# Refining a nanobody against kynureninase

The target is kynureninase from an Acidimicrobiaceae bacterium, possibly a single domain of it. The site combines helices, strands and loops, with hydrophobic side chains lying among polar and charged ones.

Target sequence: MLLDAGMERVYEKSVALSERFIQLSDQQLTTLGFDVRSPRNSDQRGSHVALFHPYAQAVGLALINEQAVIPDFRPPDLLRFGFAPLYTSFADVDATVDRIVDVVEGGGIDRWRDENPLVP

Starting nanobody (VHH): QVQLVESGGGLVQAGDSLRLSCAASGRTFSIALMAWFRQAPGKEREFVAAINWDSGSTYYADSVRGRFTISKDNAKNTVNLRMNSLKSEDTAIYYCAAIVRDPGGSFIVLRGRRYWGQGTQVTVSS

Co-folded model of the target and the binder:
């Protein structure tokens, strides 16, 4: 009984984290060329949210190397973001979106789209 | 805190294969990602491949895609790079890098917690 309630709260947080990420992506990332490709109904998606971008790998490498965010790259054009409810705050979701914006507006795609840009 | 030791470098001929390994050791740590970079004489260090430690998702530079394979052994905290169809352009010092997650498990981790190995030489003769 108590374990069931605890798992329900963890699941509810997982759904809330991904829903916040989707909402922020719609608000802030669409104009930067991203598109949400996960089902928007939480019953139809897992704990990850997939974003399309034509330069998905370059975005992923820029996030990893410059912003300390580690998405999963799914070739050719998807980045998947997972938010573990036991270890992720809603502020972490907000920061992730901010860092995606910073990478793209800061020219990160150009730095990484050839996969062999010079790095420090 | 974390030490990275590369092995497996050497002198080979064009067309040959080679396997690099990098073992992470140290006090309690949680690896988030491991990667390979390389630096050819007179050039800047460049990205080769990376693997997300939890998911196994991989990234490759275009110049090595299809020829190199990055893989991991979670039990040994080891990342491997299998390099097939080697070319003279692959001659470089290969460096292992690791990104280690902050205590507390935050997805947004990683301030200043990147570690580098000392490098291993790969020389491809024609």
């Amino acid at each position: 009984m108590l374990l069931d309630a605890g798992m329900e709260r963890v699941y509810e947080k997982s759904v809330a984290l991904s829903e916040r990420f989707i909402q922020l992506s719609d608000q802030q990332l669409t104009t930067l060329g991203f598109d949400v490709r996960s089902p928007r109904n939480s019953d139809q998606r897992g704990s990850h949210v997939a974003l399309f971008h034509p330069y998905a790998q370059a975005v992923g490498l820029a996030l990893i190397n410059e912003q300390a965010v580690i998405p999963d790259f799914r070739p050719p054009d998807l980045l998947r973001f997972g938010f573990a409810p036991l270890y992720t705050s809603f502020a972490d979701v907000d920061a992730t979106v901010d860092r995606i914006v910073d990478v793209v507006e800061g020219g990160g795609i150009d730095r990484w789209r050839d996969e062999n840009p010079l790095v420090p | 805190q974390v030490q990275l030791v590369e092995s497996g470098g050497g002198l080979v001929q064009a067309g040959d294969s080679l396997r690099l390994s990098c073992a992470a050791s140290g006090r309690t740590f949680s690896i988030a990602l491991m990667a390979w970079f390389r630096q050819a004489p007179g050039k800047e260090r460049e990205f080769v491949a990376a693997i997300n430690w939890d998911s196994g998702s991989t990234y490759y530079a275009d110049s090595v895609r299809g020829r190199f394979t990055i893989s991991k052994d979670n039990a040994k905290n080891t990342v491997n790079l299998r390099m097939n169809s080697l070319k003279s352009e692959d001659t470089a010092i290969y460096y292992c890098a690791a990104i280690v997650r902050d205590p507390g498990g935050s997805f947004i981790v990683l301030r200043g917690r990147r570690y580098w190995g000392q490098g291993t030489q790969v020389t491809v003769s024609s």

Every structure here is computed, and every verdict on binding comes from a prediction rather than a measurement. Residues are numbered sequentially along each chain, not by an antibody scheme. Each round changes the incumbent, the best binder so far, and is judged against it.

## Round 1: Leu110 to Pro, Arg114 to Ser

In the binder's CDR3, Leu110 rests on target Ala68 and Ile70, and Arg114 hydrogen-bonds to target Asn65. With Pro and Ser in their places, the variant underperforms badly in silico and is dropped.

No reliable pose emerges. Proline restricts the backbone and lacks an amide hydrogen, while serine has little of arginine's reach, so either could be responsible.

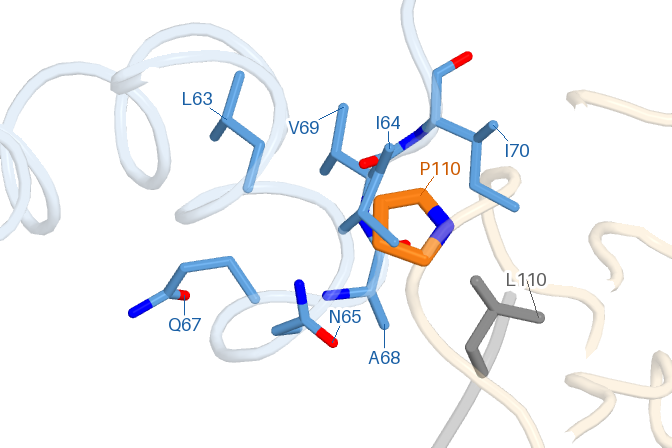
Leu110 to Pro, overlaid on the earlier pose near target Ala68 and Ile70, with the old side chain gray, the new one orange and target residues blue. The close-ups each come from a single predicted structure, whose polar contacts are dashed; some don't hold up in repeat predictions, and the text doesn't count them.

## Round 2: Ser57 to Tyr, Ile108 to His

Ser57 in CDR2 touches target Asp72 and hydrogen-bonds to the backbone of target Phe73, while Ile108 in CDR3 lies against target Val69. The Tyr and His pair falls far below the incumbent in silico.

The binder cannot be placed with confidence. Tyrosine may crowd a spot suited to a small hydroxyl, or histidine may be too polar beside the valine.

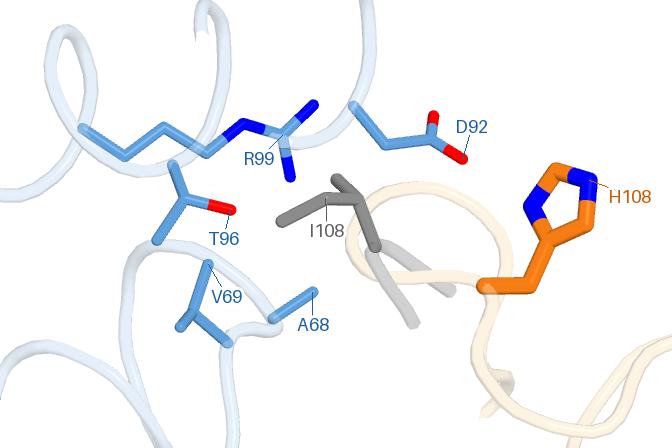
Ile108 to His, overlaid on the earlier pose near target Val69, Asp92 and Thr96.

## Round 3: Gly105 to Asn, Ile108 to Glu

Both changes are in CDR3, where Gly105 grazes target Tyr87 and Ile108 meets target Val69. In silico, the variant underperforms by a wide margin.

Its pose is uncertain. Both polar replacements of Ile108 fare poorly, suggesting a need for a hydrophobic residue, though neither is tested alone. Losing glycine's flexibility may also matter.

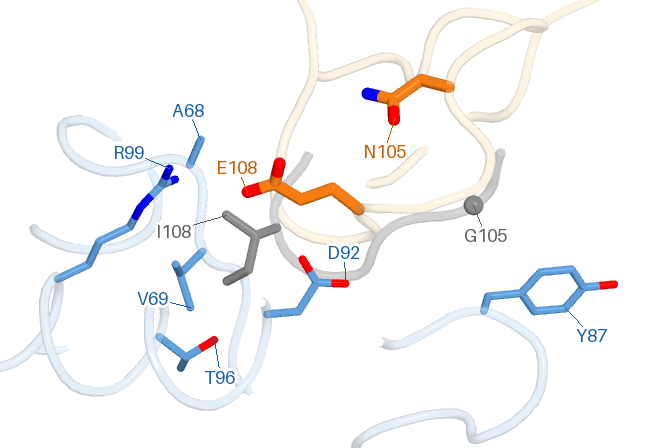
Ile108 to Glu and Gly105 to Asn, overlaid on the earlier pose near target Val69, Tyr87 and Asp92.

## Round 4: Leu33 to Ala, Phe107 to Arg

Leu33 in CDR1 sits against target Ile64 and Ile70, and Phe107 in CDR3 brushes target Gly82 and Tyr87. The incumbent far outperforms this variant in silico.

The prediction settles on no convincing arrangement. Alanine may leave the two isoleucines uncovered, and arginine puts a charge where an aromatic ring may fit better.

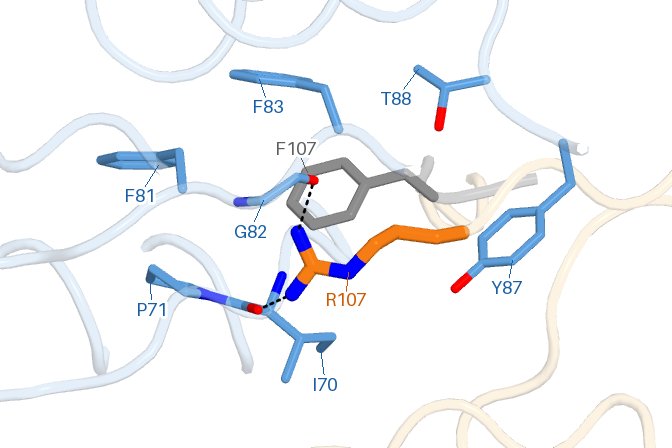
Phe107 to Arg near target Phe81, Gly82 and Tyr87.

## Round 5: Leu110 to Phe

Binder Leu110, which contacts target Ala68 and Ile70, becomes aromatic. The result is roughly a tie in silico, so the starting design remains the incumbent.

Phe110 keeps both contacts and forms a backbone-to-backbone hydrogen bond with Ala68. Binder Arg111 also no longer sits near the like-charged target Arg99. The ring appears to be tolerated, but these apparent gains bring no clear advantage.

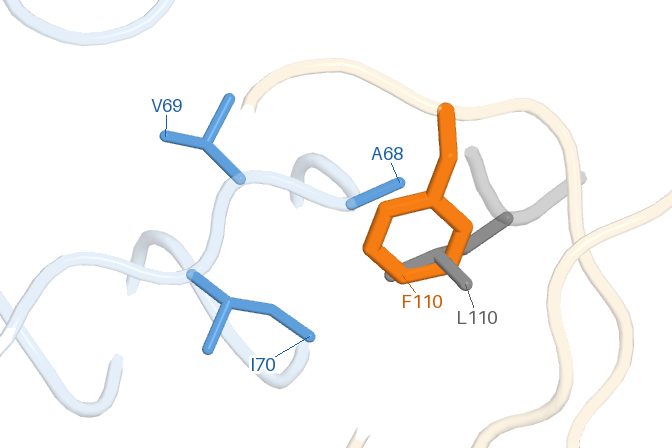
Leu110 to Phe beside target Ala68, Val69 and Ile70, with the old binder overlaid on the new pose.

## Round 6: Tyr59 to Gln

Tyr59 in CDR2 nestles against target Gln57, Gly60, Leu61, Ile64 and Phe73, and hydrogen-bonds to the backbone of target Pro71. Glutamine here underperforms severely in silico.

This single change leaves no trustworthy pose. Glutamine can form hydrogen bonds, but it probably cannot replace a broad ring that spans the target's helix and strand.

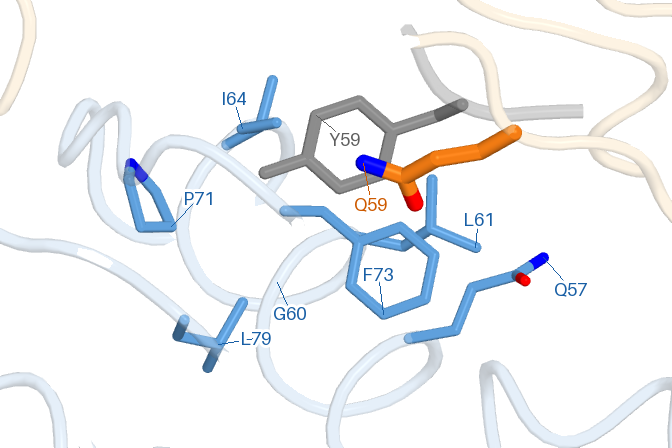
Tyr59 to Gln among target Gln57, Leu61, Ile64 and Phe73.

## Round 7: Asn52 to Ile, Leu110 to Phe

Asn52 in CDR2 touches target Ile70 and hydrogen-bonds to target Asp72. It becomes Ile, while Phe again replaces Leu110 beside target Ala68 and Ile70. Together they outperform the incumbent in silico, and both are carried forward.

Ile52 stays on Ile70 without the hydrogen bond, and Phe110 repeats its round 5 contacts. Binder Phe107 settles onto target Tyr87, binder Leu33 leaves Ile70, and binder Arg111 is again clear of target Arg99. Since Phe110 alone is neutral, the gain likely depends on Ile52, alone or in combination. A nonpolar side chain plausibly suits Ile70 better than an amide.

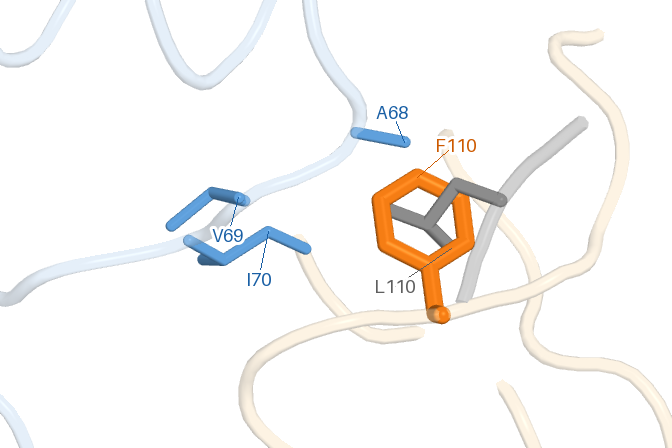
Leu110 to Phe beside target Ala68, Val69 and Ile70.

## Round 8: Tyr59 to Asn, Phe110 to Trp

Binder Tyr59 bridges the target's Leu61 helix and Phe73, while Phe110 lies on target Ala68 and Ile70 and bonds to the Ala68 backbone. Changing them to Asn and Trp produces a steep drop in silico.

No dependable pose is found. Losing the tyrosine could suffice, as in round 6, so the effect of the larger tryptophan remains unknown.

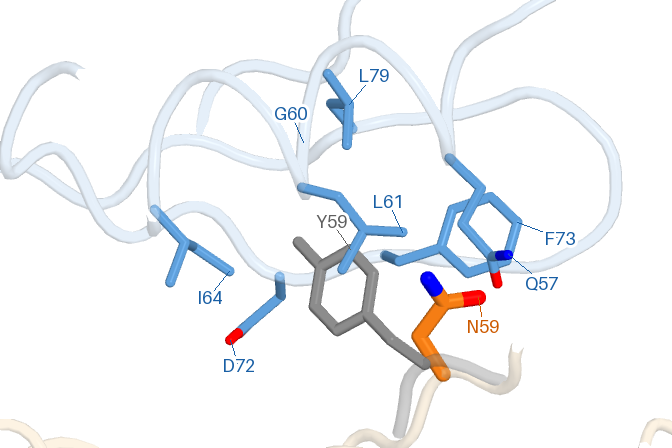
Tyr59 to Asn, overlaid on the earlier pose near target Leu61, Ile64 and Phe73.

## Round 9: Val109 to Trp

Val109 in CDR3 rests against Asp92 and Thr96 on a target helix. With tryptophan there, the design greatly underperforms in silico.

Trp109 finds no stable contact, and the pose moves. Binder Ile108 loses its backbone hydrogen bond with target Ile70 and its contact with target Phe81, and binder Phe110 loses its backbone bond with target Ala68. The bulky indole seems to pry this stretch of CDR3 away from the target backbone.

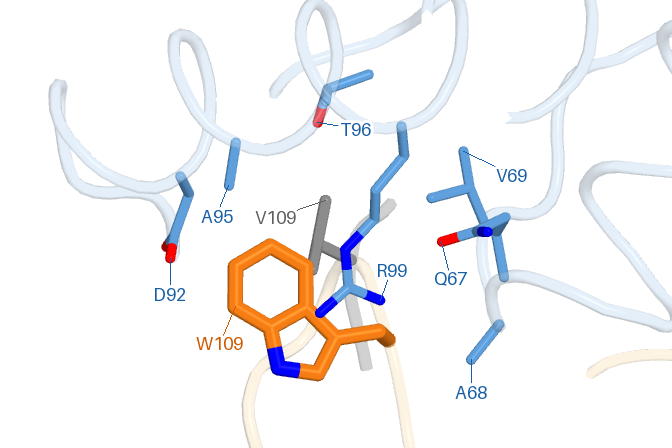
Val109 to Trp near target Asp92, Thr96 and Arg99.

## Round 10: Tyr59 to Ile

Isoleucine replaces binder Tyr59, which contacts target Leu61, Ile64 and Phe73, among others, and bonds to the Pro71 backbone. In silico, the variant trails far behind the incumbent.

Its placement is unresolved. Hydrophobicity alone appears insufficient here, since isoleucine lacks the flat ring, the length and the hydroxyl of tyrosine.

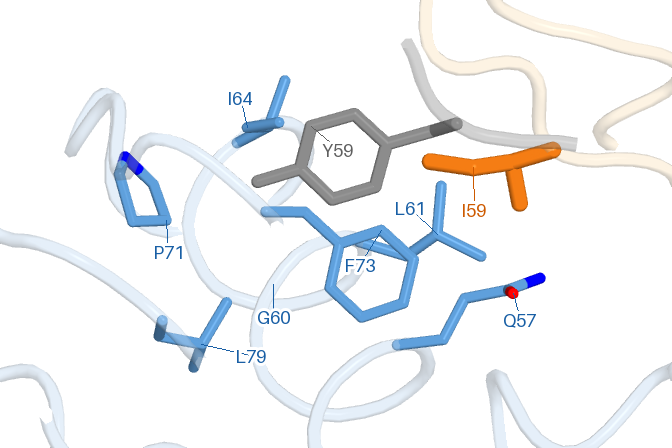
Tyr59 to Ile among target Leu61, Ile64, Pro71 and Phe73.

## Round 11: Gly105 to Met, Arg114 to Gln

In CDR3, Gly105 makes only glancing contact with target Tyr87, and Arg114 hydrogen-bonds to target Asn65. The Met and Gln variant underperforms heavily in silico.

There is no reliable pose to inspect. The loop may need glycine's flexibility or arginine's reach. Rounds 1 and 3 fit these readings, but neither position is changed alone.

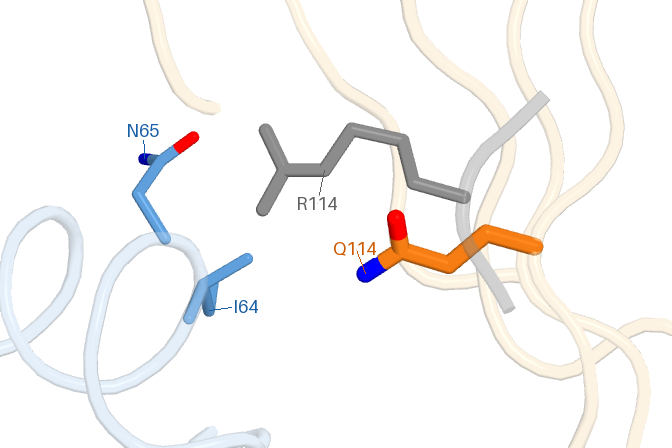
Arg114 to Gln beside target Ile64 and Asn65.

## Round 12: Ala32 to Ser, Tyr59 to Lys

Ala32 in CDR1 just reaches target Ile70, while binder Tyr59 lies between the target's Leu61 helix and Phe73. The incumbent outperforms the Ser and Lys pair in silico by a large margin.

The modelled complex is again uncertain. Lysine removes the ring and brings a charge to largely nonpolar surroundings, which probably matters more than the small CDR1 change.

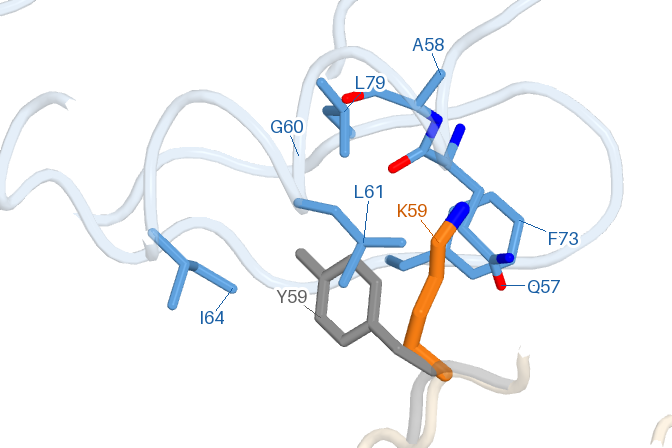
Tyr59 to Lys, overlaid on the earlier pose near target Leu61, Ile64 and Phe73.

## Round 13: Ser106 to Thr, Phe110 to Leu

Ser106 in CDR3, hydrogen-bonded to target Asp92, gains a methyl group. Phe110, on target Ala68 and Ile70, reverts to leucine. This variant underperforms in silico, though not drastically, and is set aside.

Thr106 loses the Asp92 bond and only skims target Tyr87. Leu110 keeps the Ile70 contact and the backbone bond with Ala68, but no longer packs against Ala68. Given the tie in round 5, threonine is the likelier cause, although Phe110 may matter more alongside Ile52.

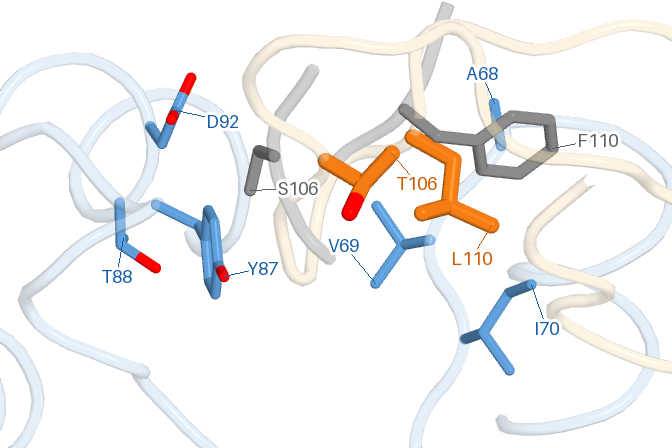
Phe110 to Leu and Ser106 to Thr near target Ala68, Ile70, Tyr87 and Asp92.

## Round 14: Leu33 to Val, Phe107 to Tyr

Binder Leu33, now touching target Ile64, is shortened, and Phe107, against target Tyr87, gains a hydroxyl. The pair outperforms in silico and becomes the incumbent.

Val33 contacts both target Ile64 and Ile70, and Tyr107 stays on Tyr87. Binder Ile99 gains a contact with Ile64, while framework Phe47 loses one with target Trp112. The smaller valine may let the binder settle more snugly around the isoleucines, but the two changes cannot be credited separately.

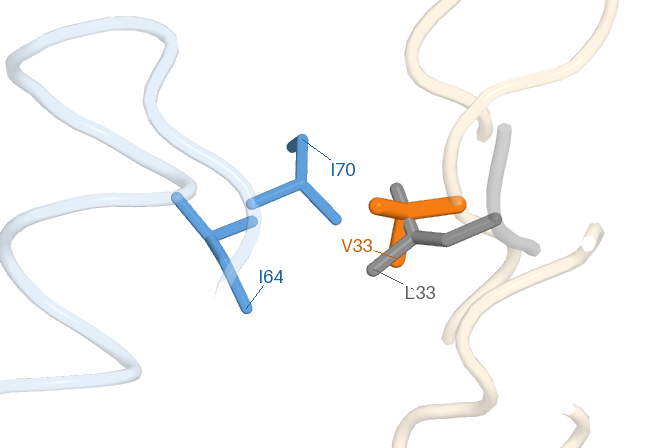
Leu33 to Val beside target Ile64 and Ile70.

## Round 15: Ile99 to Met

Ile99, near the start of CDR3, leans on target Ile64. Methionine outperforms it in silico, and the change is kept.

Met99 reaches both target Ile64 and Ile70, probably because its longer, unbranched chain can follow this hydrophobic surface. Binder Val33 gives up Ile64, Phe47 regains target Trp112, and Arg111 forms a salt bridge with target Asp92. Binder Arg114 moves its hydrogen bond from target Asn65 to the Ile64 backbone. These adjustments may contribute too.

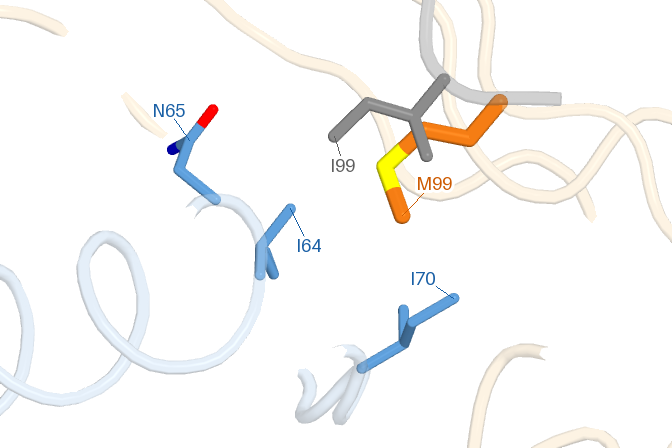
Ile99 to Met beside target Ile64, Asn65 and Ile70.

## Round 16: Ser55 to Asn, Tyr59 to Val

In CDR2, Ser55 hydrogen-bonds to target Asp72, and Tyr59 spans target Leu61, Ile64 and Phe73 while bonding to the Pro71 backbone. With Asn and Val, the design underperforms sharply in silico.

No credible pose results. Valine is probably too small to stand in for the ring, and its presence masks any effect of Asn55.

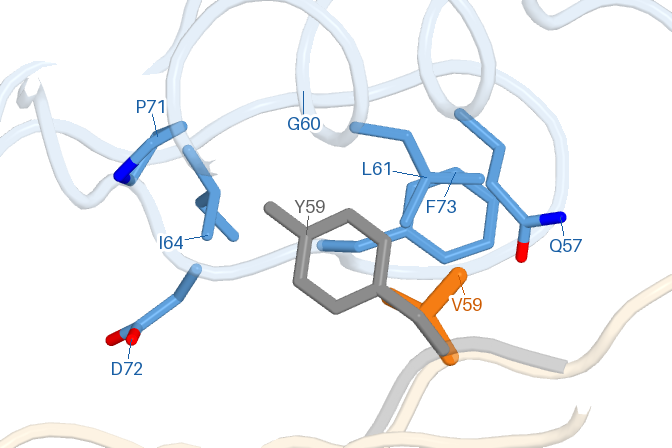
Tyr59 to Val, overlaid on the earlier pose near target Leu61, Pro71 and Phe73.

## The resulting design

The best design is that of round 15, which far outperforms the start in silico and has a confidently predicted interface. It carries Leu33 to Val, Asn52 to Ile, Ile99 to Met, Phe107 to Tyr and Leu110 to Phe.

Final sequence: QVQLVESGGGLVQAGDSLRLSCAASGRTFSIAVMAWFRQAPGKEREFVAAIIWDSGSTYYADSVRGRFTISKDNAKNTVNLRMNSLKSEDTAIYYCAAMVRDPGGSYIVFRGRRYWGQGTQVTVSS

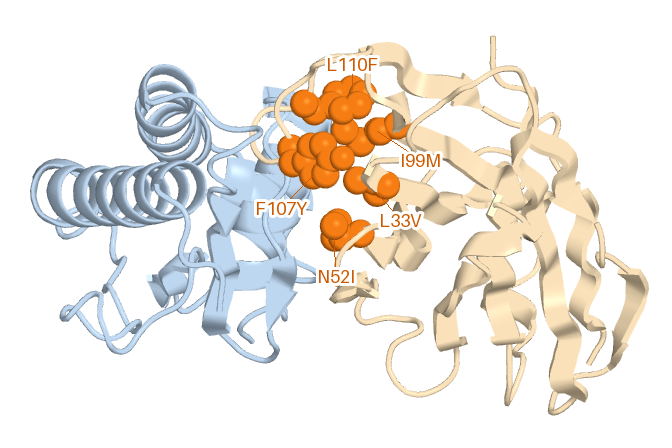
The final complex, with the target pale blue, the binder pale orange and side chains that differ from the start as orange spheres.

## What this target wants from a binder

The predictions favor hydrophobic cover over target Ile64 and Ile70, supplied by binder Val33, Ile52, Met99 and Phe110. They also favor keeping binder Tyr59, whose ring spans helix and strand. Gln and Ile each do far worse there, as do paired changes containing Asn, Lys or Val, while other aromatics are untested.

In CDR3, the favored design pairs the backbone of Ile108 and Phe110 with target Ile70 and Ala68, keeps a compact Val109 between them, and sets an aromatic residue at 107 against target Tyr87. Polar contacts surround this core: binder Ser55 and Ser57 meet target Asp72 and Phe73, Ser106 and Arg111 engage target Asp92, and Arg114 reaches the target Ile64 backbone.

The predictions argue most directly against losing Tyr59 or putting a residue as bulky as tryptophan at 109. On the weaker evidence of paired changes, they also discourage polar residues at 108, alanine at 33, threonine at 106, arginine at 107, proline at 110, and replacing Gly105 or Arg114.